# Side-chain changes in a minibinder against an ERAP1-like C-terminal domain

The target was an ERAP1-like C-terminal domain-containing protein from Actinomycetes.

Target sequence: FAPQIRALLDGTGPAPDGLPLDPDLRWALWTALAATGHADAPDLAAELGRDDTASGRTAHLRALTARPLPEVKGEAWRAALEDPGLSNDQLDAVIGGFRAGERRDLIAPYDDAYFAAIRGVWATRSIEIARRIVLGLFPAADSLDAVDAWLTSNADAPGALRRLVIEQRDHLARDLRVRALGVNDV

Starting binder sequence: MEELTEEERIEEEAKELFKEKFGEDAGPDEDDPEDEALFFQFFLEILARRIRSPDELARVLIEVLAR

All structures and effects on binding were computed predictions, not measurements.

(1) Changing binder alanine 37 to leucine, leucines 44 and 57 to tyrosine, and isoleucine 62 to methionine appeared highly unfavorable to predicted binding. No reliable complex emerged. Leu44 in helix 2 had rested against target Leu29, while Leu57 and Ile62 in helix 3 had covered target Ala28, Ala32 and Ala35. The tyrosines may have crowded this nonpolar surface.

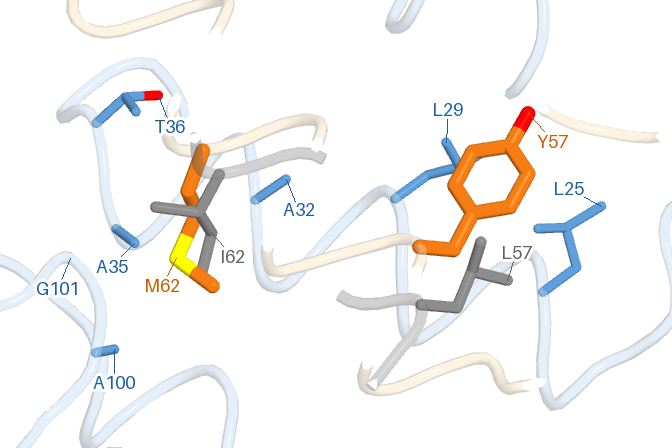
Isoleucine 62 to methionine and leucine 57 to tyrosine near target Leu25, Leu29, Ala32 and Ala35, with old side chains gray, new ones orange and target residues blue. Each close-up shows one of several predicted models, with close polar atoms joined by dashes; only those that persist from model to model count as bonds in the text.

(2) Here phenylalanine 40 to glutamine, glutamate 45 to phenylalanine, proline 54 to tryptophan and alanine 58 to lysine sharply lowered predicted binding. The mutant could not be placed with confidence. Phe40 had lain against target Phe1, Gln4 and Ile5, and Ala58 against target Ala28 and Thr31, so polar replacements plausibly suited these sites poorly.

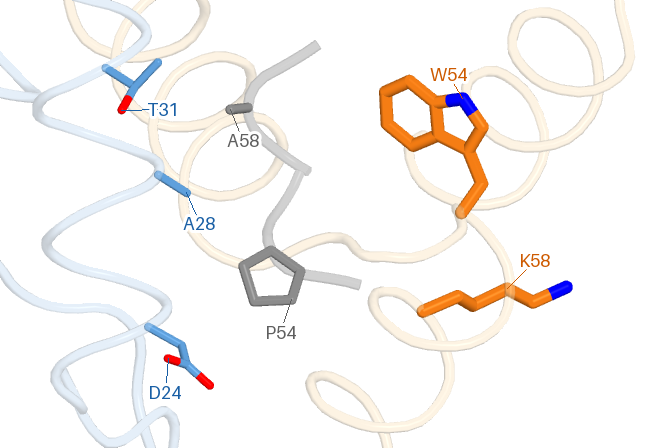
Proline 54 to tryptophan and alanine 58 to lysine, overlaid on the earlier pose beside target Asp24, Ala28 and Thr31.

(3) With arginine 49 to glutamate and leucine 61 to aspartate, modelled affinity was far below that of the starting design, and the pose was uncertain. Glutamate could not donate the hydrogen bond that Arg49 had given to the target Gly18 backbone. Aspartate probably also buried a charge where Leu61 had met target Ala28 and Leu29.

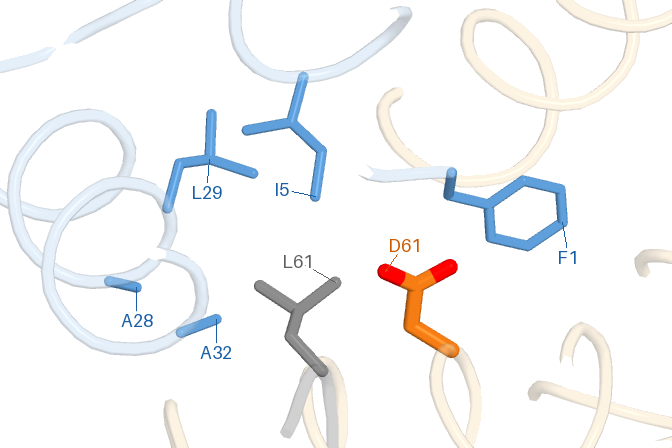
Leucine 61 to aspartate, overlaid on the earlier pose beside target Ala28, Leu29 and Ala32.

(4) For phenylalanine 40 to methionine with leucine 65 to phenylalanine, predicted affinity sank below that of the starting design. Met40 kept target Phe1 and Ile5 but lost Gln4. Phe65, in helix 3, reached target Leu33 but gave up Ala2 and Thr36, suggesting that the ring fitted less well than leucine.

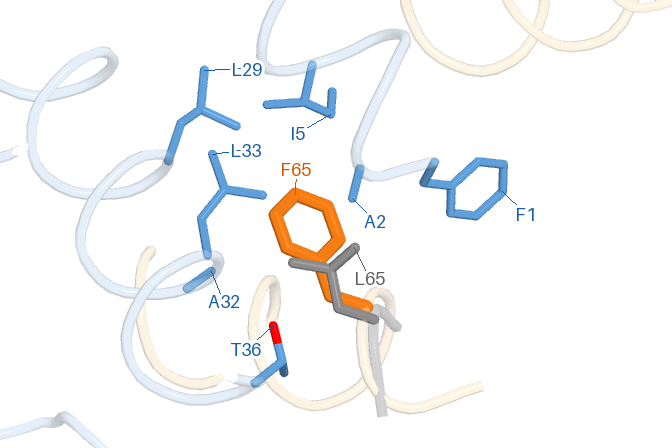
Leucine 65 to phenylalanine among target Phe1, Ala2, Ile5, Ala32, Leu33 and Thr36.

(5) This mutant combined glutamate 36 to methionine, phenylalanine 40 to leucine, alanine 58 to isoleucine and arginine 59 to glutamate; predicted binding was enhanced, and it became the best design so far. In a shifted pose, Leu40 exchanged target Ile5 for Leu8, and Ile58 put more nonpolar bulk against target Ala28 and Thr31. Unlike Arg59, Glu59 engaged the target, touching Ala100 and hydrogen-bonding to the Gly101 backbone despite nearby Glu102. Met36 lost steady contact with target Phe1. No single change could be credited.

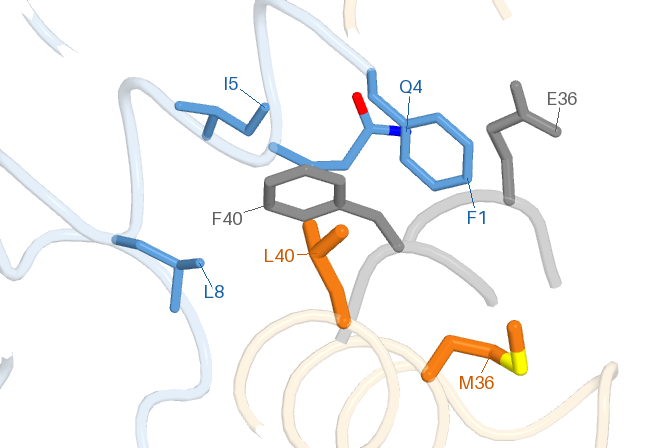
Phenylalanine 40 to leucine and glutamate 36 to methionine near target Phe1, Gln4, Ile5 and Leu8.

(6) Under leucine 40 to tyrosine, phenylalanine 42 to leucine, isoleucine 51 to glycine and glutamate 59 to arginine, computed binding was severely impaired. Tyr40 retained only target Phe1, and Arg59 lost the hold on target Ala100 and Gly101. Binder Arg67 also lost its backbone hydrogen bond to target Phe1. Positions 42 and 51 made no steady contact before or after, although glycine may have loosened the loop between helices.

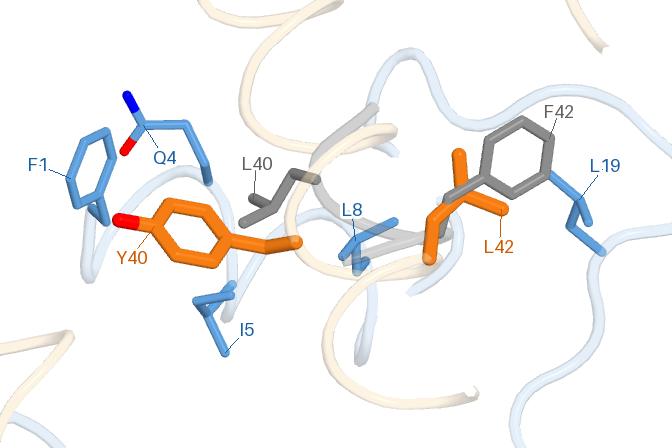
Leucine 40 to tyrosine and phenylalanine 42 to leucine near target Phe1, Gln4, Leu8 and Leu19.

(7) Glutamine 41 to isoleucine with aspartate 55 to glutamate, placed in the best design so far, appeared unfavorable to predicted binding. Gln41 had hydrogen-bonded to the target Leu19 backbone and touched Leu21, whereas Ile41 met target Pro14 and Pro16. Glu55 kept the salt bridge to target Arg62, but the pose shifted, parting Leu40 from target Leu8 and Glu59 from target Ala100.

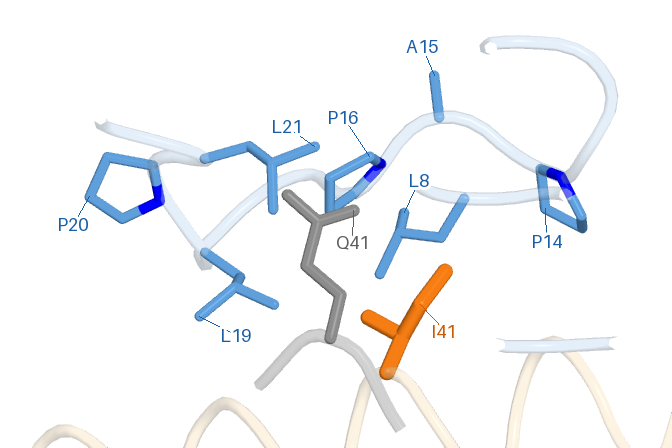
Glutamine 41 to isoleucine beside target Pro14, Pro16, Leu19 and Leu21.

(8) Here glutamate 45 to arginine with aspartate 55 to glutamate lowered modelled binding. Glu45, in helix 2, had only grazed the target, while Arg45 lay against target Leu19. The salt bridge from position 55 persisted, but Gln41 lost its contacts with target Leu19 and Leu21, bonding to the Pro14 backbone instead.

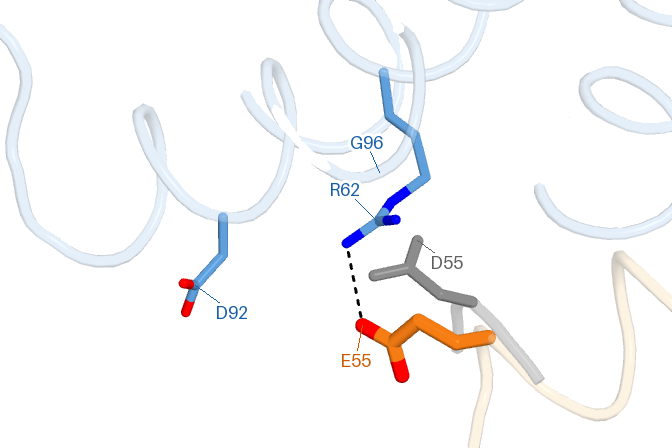
Aspartate 55 to glutamate near target Arg62, Asp92 and Gly96.

(9) With leucine 38 to valine and glutamine 41 to isoleucine, predicted affinity was higher, making this the best design so far. Val38 kept the contacts with target Pro16 and Leu19. Ile41 gave up a hydrogen bond but nestled among target Leu8, Leu19 and Leu21, a cluster suited to a branched hydrocarbon. Isoleucine had sat differently in mutant 7, so its value probably depended on the accompanying change.

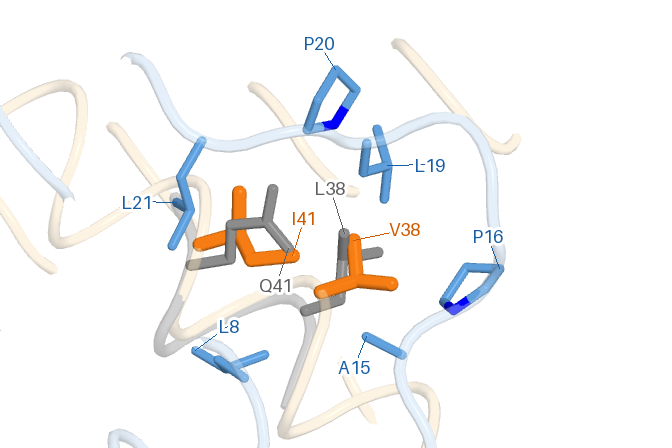
Glutamine 41 to isoleucine and leucine 38 to valine near target Leu8, Pro16, Leu19 and Leu21.

(10) For proline 33 to lysine, glutamate 34 to serine, isoleucine 41 to lysine and glutamate 59 to glutamine, predicted affinity fell below that of the best design so far. Lys33 still touched target Pro14, and Ser34 and Lys41 gained hydrogen bonds to the backbones of target Pro14 and Pro20, respectively. Gln59 kept its bond to target Gly101 but lost Ala100. Placing the charge of Lys41 among the target's leucines may have outweighed the new bonds.

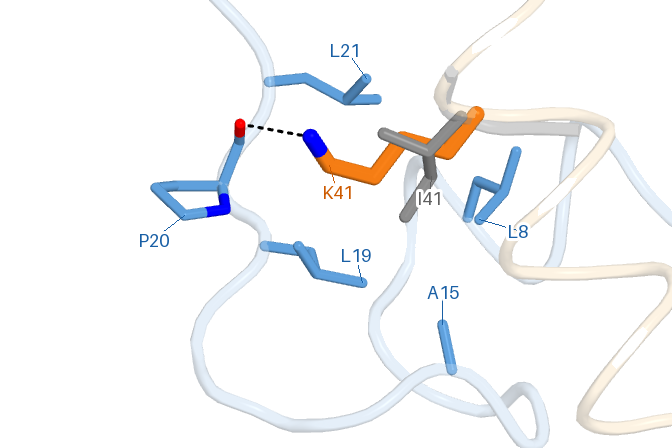
Isoleucine 41 to lysine among target Leu8, Leu19, Pro20 and Leu21.

(11) This mutant carried alanine 37 to serine and leucine 57 to methionine; computed binding was diminished. The more polar Ser37 kept target Pro14 but lost Ala15, while Met57 still met target Ala28. Val38 and Ile41 lost target Leu19 and Leu21, respectively, suggesting a looser grip on that loop.

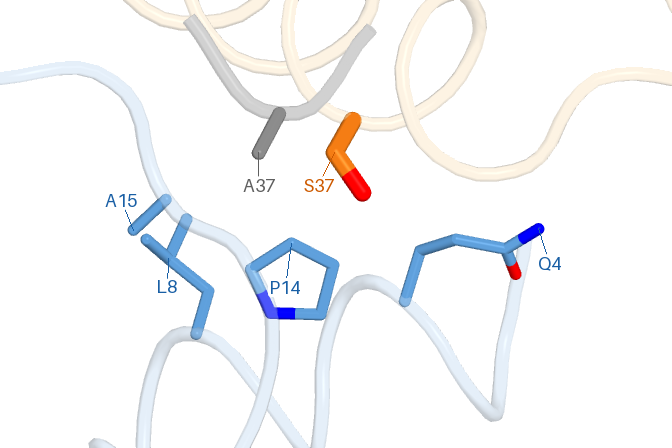
Alanine 37 to serine near target Gln4, Leu8, Pro14 and Ala15.

(12) Under glutamate 45 to arginine and leucine 57 to methionine, predicted binding was impaired. Arg45 gained contact with target Leu19 and a hydrogen bond to the Asp17 backbone, and Met57 stayed on target Ala28. As in mutant 11, Ile41 lost target Leu21, casting suspicion on the shared methionine without isolating it.

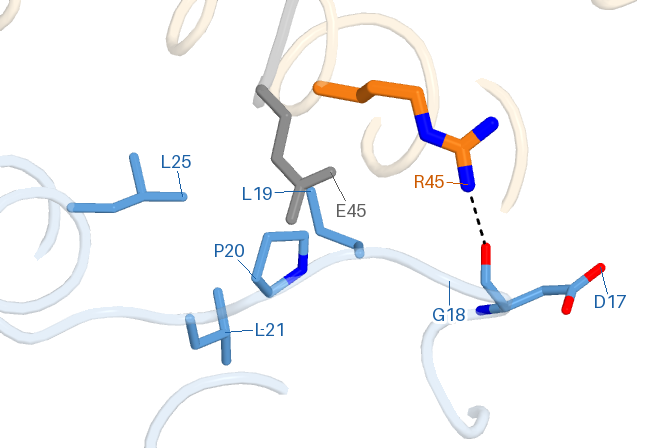
Glutamate 45 to arginine beside target Asp17, Leu19 and Pro20.

(13) Isoleucine 51 to alanine with aspartate 55 to glutamate appeared unfavorable to modelled binding. Loop position 51 remained without steady contact and the salt bridge to target Arg62 survived, so the contacts at these sites did not explain the result. Elsewhere, Leu65 lost a backbone hydrogen bond to target Phe1.

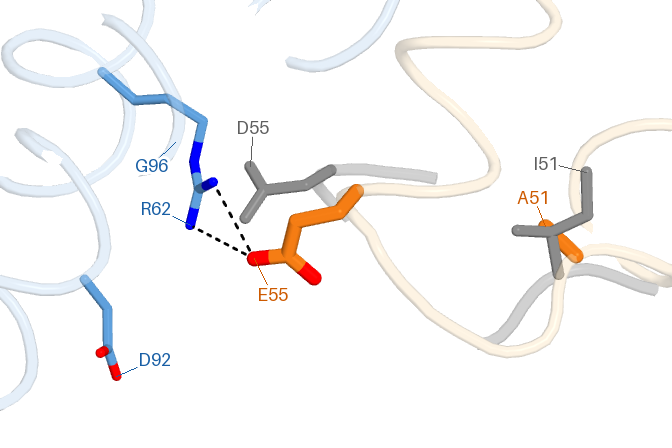
Aspartate 55 to glutamate and isoleucine 51 to alanine, shown with target Arg62, Asp92 and Gly96.

(14) Here leucine 40 to histidine, phenylalanine 42 to methionine, isoleucine 62 to glutamate and valine 64 to arginine greatly lowered predicted binding. No dependable pose remained. Ile62 had covered target Ala32, Ala35 and Thr36, while Leu40 and, marginally, Val64 had touched target Phe1. Polar and charged groups were probably costly on these largely nonpolar patches.

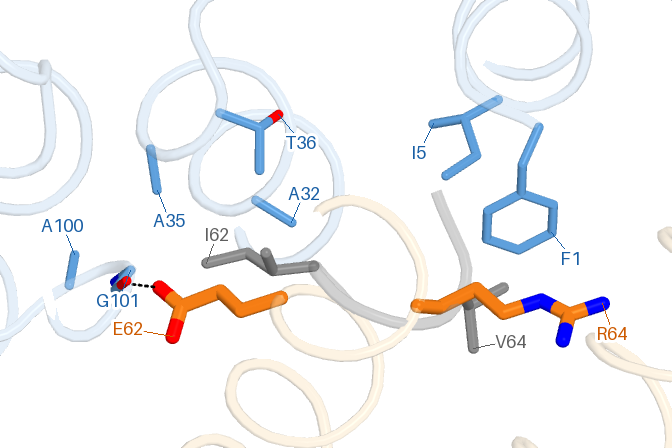
Isoleucine 62 to glutamate and valine 64 to arginine near target Phe1, Ile5, Ala32, Ala35 and Thr36.

(15) With glutamate 45 to arginine and proline 54 to lysine, predicted affinity was higher than that of the best design so far, and both changes were kept. Arg45 lay against target Leu19 and hydrogen-bonded to the Pro20 backbone, while binder Lys21 also reached target Leu19. Pro54 had only grazed target Arg62, and Lys54 brought a like charge near it, which did not explain the gain. Given mutants 8 and 12, any benefit of Arg45 seemed to depend on context.

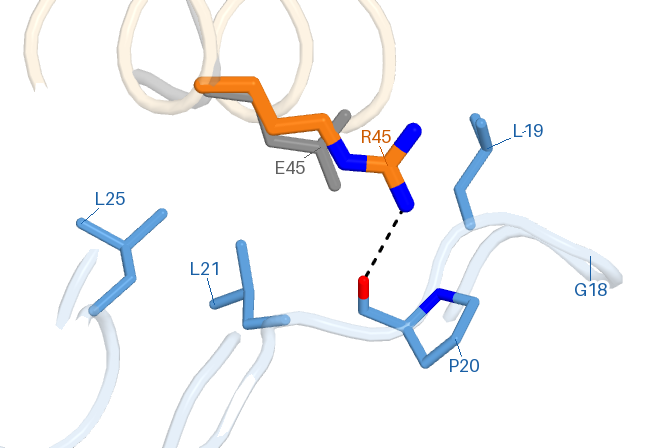
Glutamate 45 to arginine beside target Leu19, Pro20 and Leu21.

Mutant 15 was the best design overall, with a confidently modelled interface and far better predicted binding than the start. It carried the changes from mutants 5, 9 and 15.

Final binder sequence: MEELTEEERIEEEAKELFKEKFGEDAGPDEDDPEDMAVFLIFFLRILARRIRSKDELIEVLIEVLAR

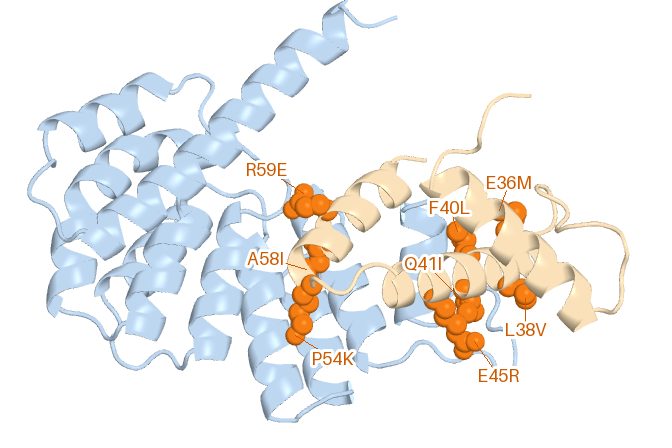
The final complex, with the target pale blue, the binder pale orange and side chains that differ from the start as orange spheres.

The predictions favored a mostly aliphatic interface, although no change was tested alone. In binder helix 2, they favored Leu40 against target Phe1 and Gln4, Leu44 against target Ile5 and Leu29, and compact Ala37, Val38 and Ile41 along the target's Pro16 to Leu21 loop. In helix 3, Leu57, Ile58, Leu61, Ile62 and Leu65 covered the target helix from Ala28 to Thr36. Around this core, the favored polar contacts were Arg45 to the target Pro20 backbone, Asp55 to target Arg62, Glu59 to the target Gly101 backbone, and backbone bonds from Leu65 and Arg67 to the target's first residues.

The predictions disfavored combinations that put charges at binder positions 41, 58, 61, 62 or 64, polar side chains at 40, or aromatic rings at 44, 57 or 65. Every mutant with Glu55 or Met57 also scored worse, even though the local contact survived.